# Shaping a minibinder against a DUF1428 protein

A methionine on a loop stands out in this site, offering a long, flexible, nonpolar side chain right beside a glutamate. The target is a DUF1428 domain-containing protein from Bdellovibrionota, and the binder is a 64-residue helical miniprotein. All structures and binding effects described here are computed, not measured.

Target sequence: MGKYLDICIQPVPKKNVADYRKTTKIVGQLLIKHGALSSSDYVADDKNATSLSFPKKIKTKSNEVLIVAMAEFKSATHRQQVFNKMLKDPRMVKLDMEPAWMDTDRALFGGFKLLVKVK

Starting binder sequence: MSREEIVRELKRAYRRLVRNTGLRPRSLEELLAVASPYFFIMYFILAKAIEVFSEEEIMEIVLS

Modelled complex:
Amino acid sequence: MGKYLDICIQPVPKKNVADYRKTTKIVGQLLIKHGALSSSDYVADDKNATSLSFPKKIKTKSNEVLIVAMAEFKSATHRQQVFNKMLKDPRMVKLDMEPAWMDTDRALFGGFKLLVKVK
Amino acid sequence: MSREEIVRELKRAYRRLVRNTGLRPRSLEELLAVASPYFFIMYFILAKAIEVFSEEEIMEIVLS
């Protein structure tokens, strides 16, 4: 049984992290409500970043933090089912469509099938 | 949001999605496969649009 992982990596201005956190908490709650296996966000902690690091590759500025958001699903089909249900949830309609922190030019997004899992 | 505002924002979000991904989805199913509630504004405006427009109307708007 394969698992499916969505990842979004984006720089967020430090001044907007509180707004980001509020928004991603609501999105994560809706994902879980409609069947996602997990939802979490992490802040990059690369203290001695190199040219190969995510913060350097994505050109994170000094007034920004880099955040990775991820959600797990049973499959690509299951992911689509969850998104279809969320689309019809009234709480989605109340979210800000274009928050101040959103930078579509630098954000990276992708979905991944499970290749190997070690217990 | 008014119907006029939704139409305007659907078109804007679709253009942004095409610009950022290089993809031009031609059905709502394809659009949702590309959109994500974590990031793409397209997903958020679709949640508002399905309350007032049919799937066919939405795609007619964004592909016009």

At the start, binder helices 1 and 3 meet that methionine, the target's Met97, while helices 2 and 3 lie against the target's Phe83 and Leu87. Mutations are always in the binder, and each design is built from and compared with the working design, the best so far.

## 1. L32F

Leu32, in binder helix 2, rests against target Leu87. With phenylalanine here, the modelled interaction gets much weaker. No reliable pose emerges, so a poor fit of the larger ring is only a guess.

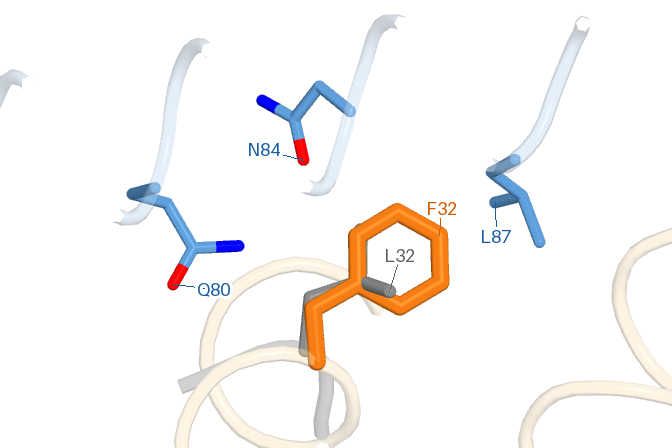
L32F, with the old side chain in gray, the new one in orange, and target Gln80, Asn84 and Leu87 in blue. In every panel, a dashed line is a polar contact in that particular model; the discussion ignores those that don't recur across predictions.

## 2. L32E/K48I

Binder Leu32 touches target Leu87, while Lys48 in helix 3 meets target Met97 and hydrogen-bonds to the Val93 backbone. The modelled interaction weakens. The binder sits differently, with Glu32 grazing target Phe109 and Ile48 against target Phe83 and Asn84. Either mutation could have unsettled the original arrangement.

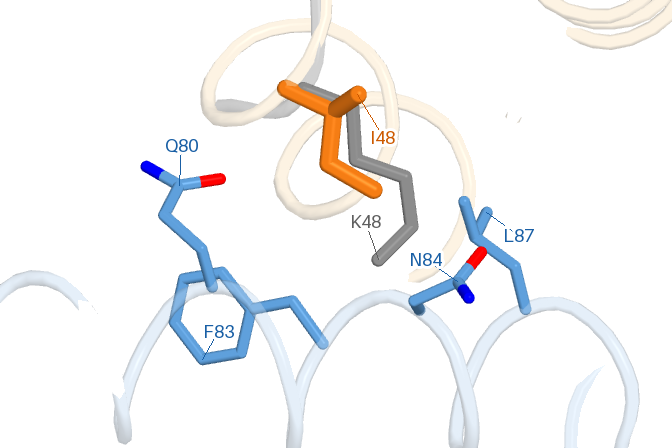
K48I near target Gln80, Phe83, Asn84 and Leu87, with the old binder overlaid on the new pose.

## 3. I41A

Ile41, in binder helix 3, contacts the target's Met97, Glu98 and Met102. Trimming it to alanine leaves the modelled interaction about the same. Alanine hardly reaches those residues, suggesting that isoleucine's bulk contributes little.

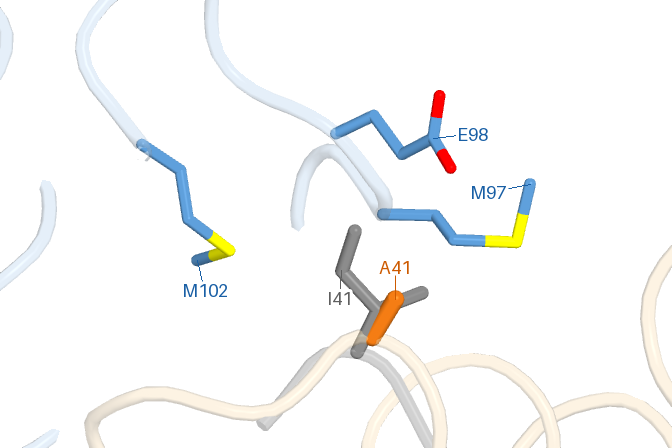
I41A beside target Met97, Glu98 and Met102.

## 4. A33S

Ala33, in binder helix 2, brushes target Arg79 and Gln80. Serine makes little difference to the modelled interaction. Backbone hydrogen bonds form with target Gln80, but binder Phe40 leaves target Phe109, so gains and losses may cancel.

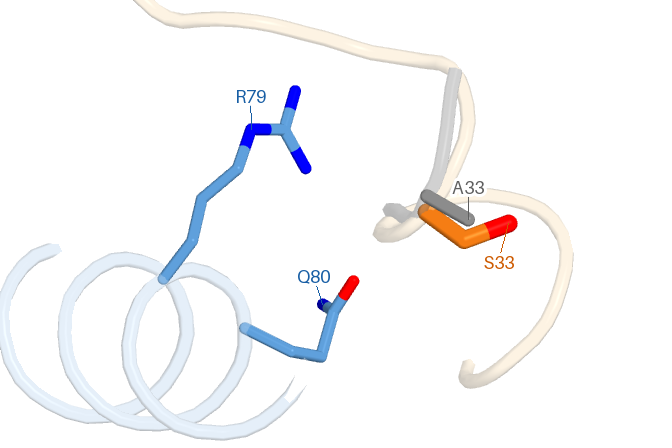
A33S next to target Arg79 and Gln80.

## 5. F40W

Phe40, in binder helix 3, leans on target Phe109. The modelled interaction holds steady with tryptophan. The larger ring finds no lasting partner, though a new salt bridge from binder Arg19 to target Asp105 may compensate.

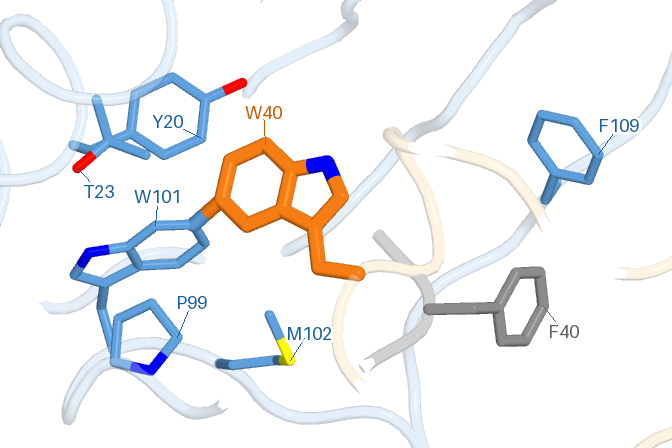
F40W with target residues including Trp101, Met102 and Phe109.

## 6. I41P

Proline replaces binder Ile41, which lies against target Met97, Glu98 and Met102. The modelled interaction gets stronger, and this becomes the working design. Pro41 contacts target Met102 and Thr104, while binder Thr21 reaches target Phe109. Proline restricts the backbone and is often comfortable near the start of a helix, so it may help position helix 3 in this sequence.

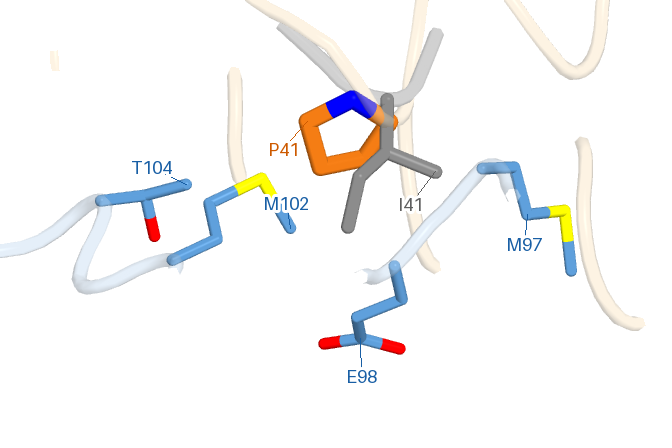
I41P beside target Met97, Glu98, Met102 and Thr104.

## 7. E51V

Glu51, in binder helix 3, touches target Val93. With valine, the modelled interaction is essentially unchanged. Val51 only skims that residue, but binder Lys48 now leans on it, perhaps making up the difference.

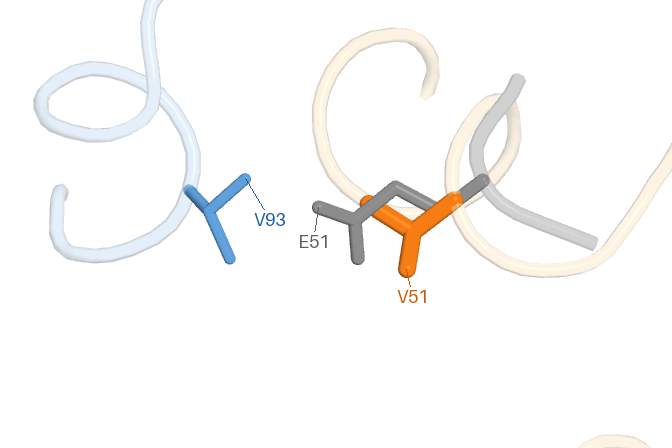
E51V near target Val93.

## 8. F39D/P41S

Phe39, in a binder loop, contacts target Phe109, and binder Pro41 meets target Met102 and Thr104. Together the mutations weaken the modelled interaction. Asp39 lies against target Met102 and Phe109, while Ser41 scarcely reaches the target. A charge among nonpolar groups could be costly, as could losing proline's rigidity.

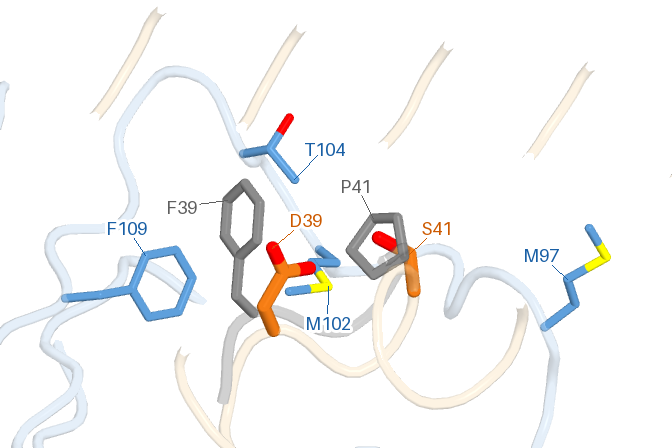
F39D/P41S with target Met97, Met102, Thr104 and Phe109.

## 9. E29H

Glu29, in binder helix 2, makes a backbone hydrogen bond with target Gln80. The modelled interaction is about as strong with histidine. The bond persists and the new contact with Gln80 apparently adds little, as might be expected if the backbone does the work.

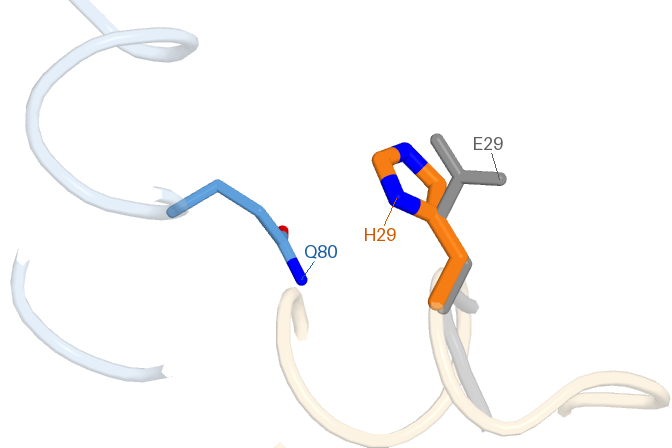
E29H beside target Gln80.

## 10. L32Y/A47K

Binder Leu32 sits against target Leu87, and Ala47 in helix 3 against target Met92. The modelled interaction becomes far weaker, and no dependable pose remains. The ring at position 32 echoes L32F, but a long, charged lysine beside methionine could also be responsible.

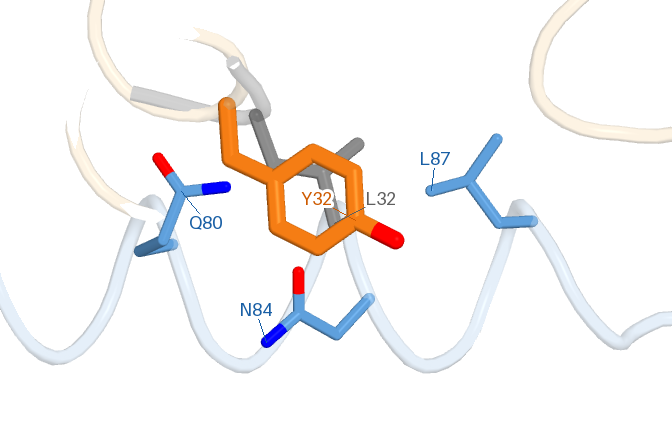
L32Y with target Gln80, Asn84 and Leu87.

## 11. A13Q/F44V

Ala13, in binder helix 1, has no stable target contact, while Phe44 in helix 3 touches target Met92 and Met97. The modelled interaction gets much stronger, and both mutations join the working design.

Gln13 and Val44 both contact target Met97. Target Asp105 gains a salt bridge from binder Arg16 and a hydrogen bond from binder Asn20. A smaller residue on one helix and a longer one on the other may fit the target loop better, though neither can be credited alone.

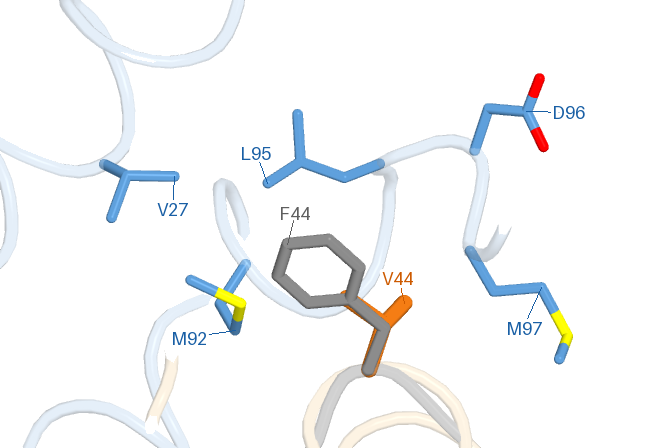
F44V among target Val27, Met92, Leu95, Asp96 and Met97.

## 12. E51V

In the new working design, binder Glu51 still touches target Val93. This time valine makes the modelled interaction weaker. It keeps that contact, but binder Arg16 loses its salt bridge to target Asp105, and binder Glu9 approaches the like-charged target Glu98. These distant shifts may explain why a previously neutral mutation now has a cost.

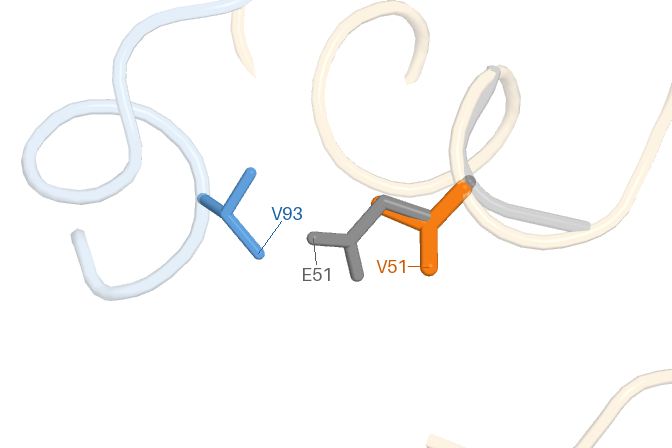
E51V alongside target Val93.

## 13. Y38L/V44M

Tyr38, in binder helix 2, covers target Asp6, Ile7, Cys8, Ala69 and Met70 and hydrogen-bonds to the target backbone at Met70 and Ala71. Binder Val44 touches target Met97. The result is a weaker modelled interaction. Met44 adds contact with target Met92, but Leu38 covers less surface and loses the hydrogen bonds. The links to target Asp105 also vanish, so lost polar contacts are a plausible cause.

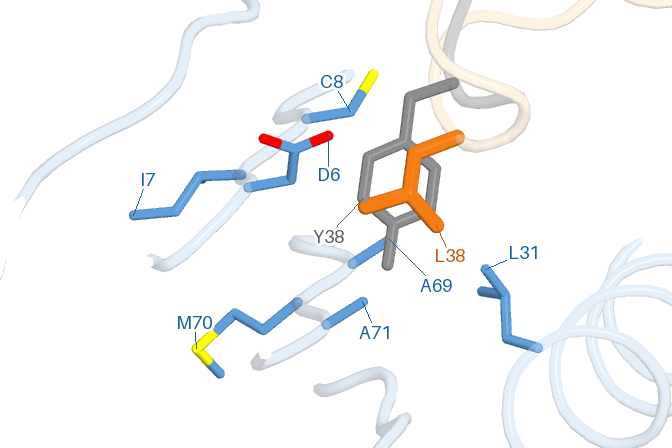
Y38L with target residues including Asp6, Ala69, Met70 and Ala71.

## 14. L28F/P37R

In binder helix 2, Leu28 has no consistent target partner, and Pro37 rests on target Phe83 and Met86. The modelled interaction strengthens, and the working design takes both mutations.

Phe28 reaches target Leu87, while Arg37 hydrogen-bonds to target Tyr4 and forms a salt bridge with target Asp6. Together these gains seem to outweigh the nearby positive charge of target Arg79 and the loss of salt bridges to target Asp105.

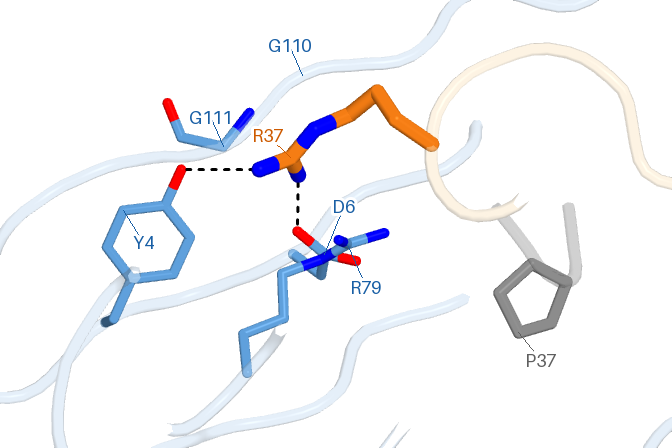
P37R near target Tyr4, Asp6 and Arg79, with the old binder overlaid on the new pose.

## 15. P41V

Binder Pro41 now contacts target Met97, Glu98, Met102 and Thr104. The modelled interaction hardly changes with valine, which retains only Met97 and Glu98. Proline stays in the working design, but it may matter less after the intervening mutations.

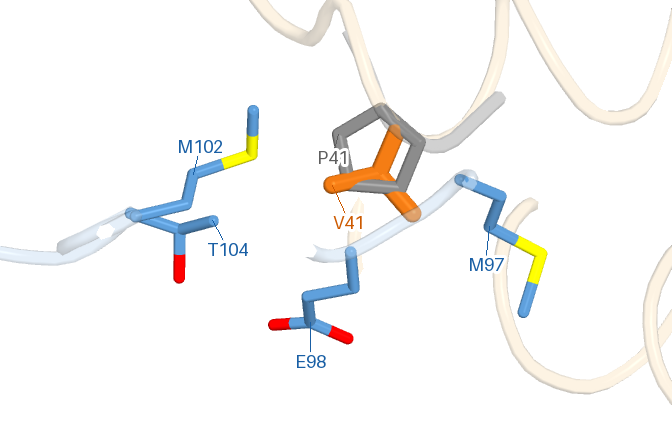
P41V beside target Met97, Glu98, Met102 and Thr104.

## 16. Y43F

Tyr43, in binder helix 3, nestles among target Phe83, Met86, Leu87 and Met92, hydrogen-bonding to the backbone of Phe83 and Leu87. Removing its hydroxyl leaves the modelled interaction much as it was. Phenylalanine keeps the same neighbors without the bonds, suggesting that the ring matters more.

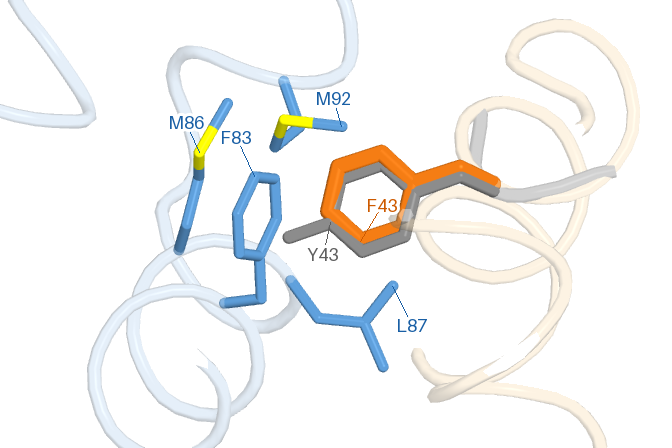
Y43F among target Phe83, Met86, Leu87 and Met92.

## 17. L46R

Leu46, in binder helix 3, only grazes target Leu87. Arginine makes the modelled interaction much weaker. It does lie against Leu87, so the contacts alone do not explain the loss. Its charge may be poorly accommodated there or may disturb the binder's own core.

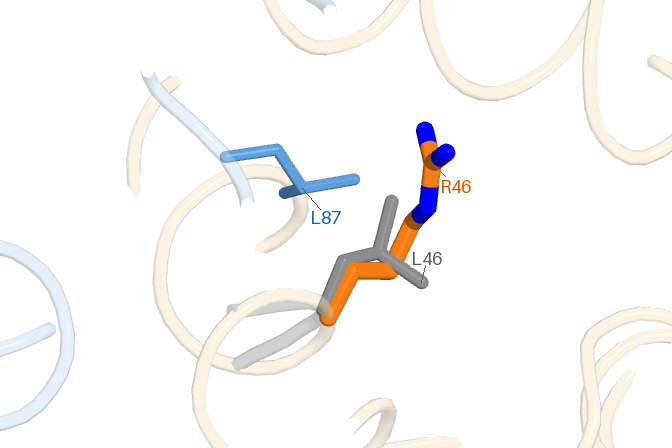
L46R next to target Leu87.

## 18. L32F/I50M

Binder Leu32 touches target Asn84 and Leu87, and Ile50 in helix 3 touches target Leu87 and Lys88. The modelled interaction gets weaker. Phe32 extends to target Gln80 and Phe83, while Met50 loses target Lys88. The earlier L32F result casts suspicion on the ring despite its broader contact, although methionine may contribute.

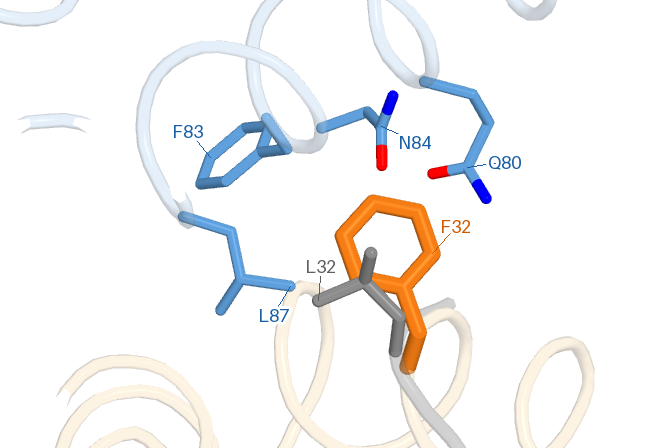
L32F with target Gln80, Phe83, Asn84 and Leu87.

## 19. L32T/R37Y

Binder Leu32 meets target Asn84 and Leu87, while binder Arg37 engages target Tyr4, Asp6 and Arg79. The modelled interaction stays about level. Thr32 makes only faint contact, and Tyr37 keeps the hydrogen bond to target Tyr4 without the salt bridge. Relief from repulsion by target Arg79 may offset those losses.

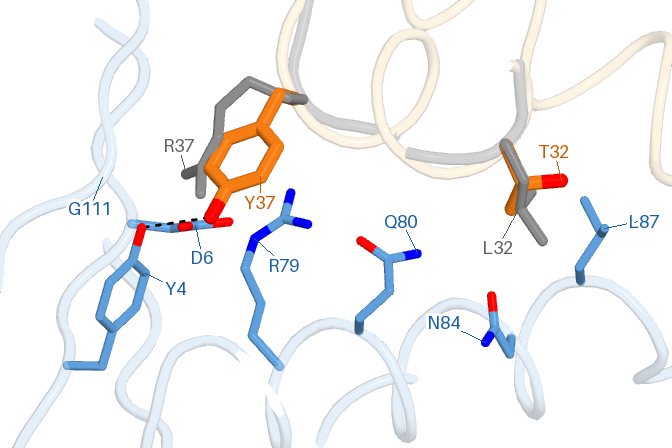
L32T/R37Y with target residues including Tyr4, Asp6, Arg79, Asn84 and Leu87.

## What this target wants

The best of the series is design 14, carrying A13Q/L28F/P37R/I41P/F44V. Its modelled interaction is much stronger than that of the start, and its interface is predicted with confidence.

Final binder sequence: MSREEIVRELKRQYRRLVRNTGLRPRSFEELLAVASRYFFPMYVILAKAIEVFSEEEIMEIVLS

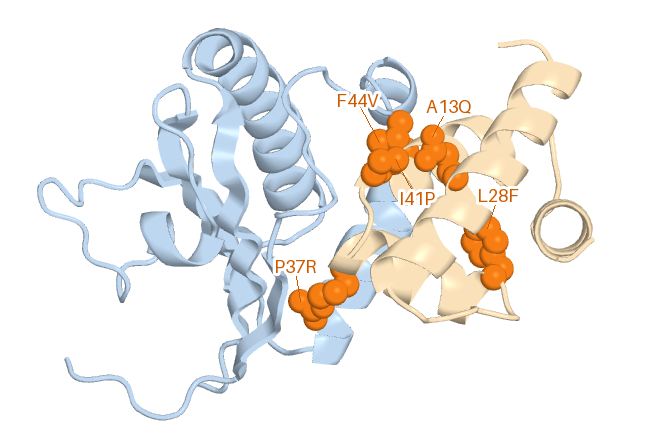
The final complex, with the target in pale blue, the binder in pale orange and side chains that differ from the start as orange spheres.

Around the target's Met97 loop, the predictions favor binder Gln13 paired with a compact Val44, supported by Ile45. Binder Arg12 and Arg16 supply positive charges for target Glu98. Proline suits binder position 41, although valine does about as well in the final setting.

Against the target's Phe83, Leu87 and Met92, they favor a nonpolar binder face: tyrosine or phenylalanine at 43, with Phe28, Leu32, Ala47 and Ile50 around it. Near target Tyr4 and Asp6, they favor a hydrogen-bonding side chain at binder position 37. Arginine there comes out ahead when introduced with Phe28, and tyrosine paired with Thr32 matches it.

The predictions argue against aromatic rings at binder position 32 and arginine at 46, and for keeping Glu51. Charges at 32, 39 or 47 and leucine at 38 also deserve caution, though each appears only alongside another mutation.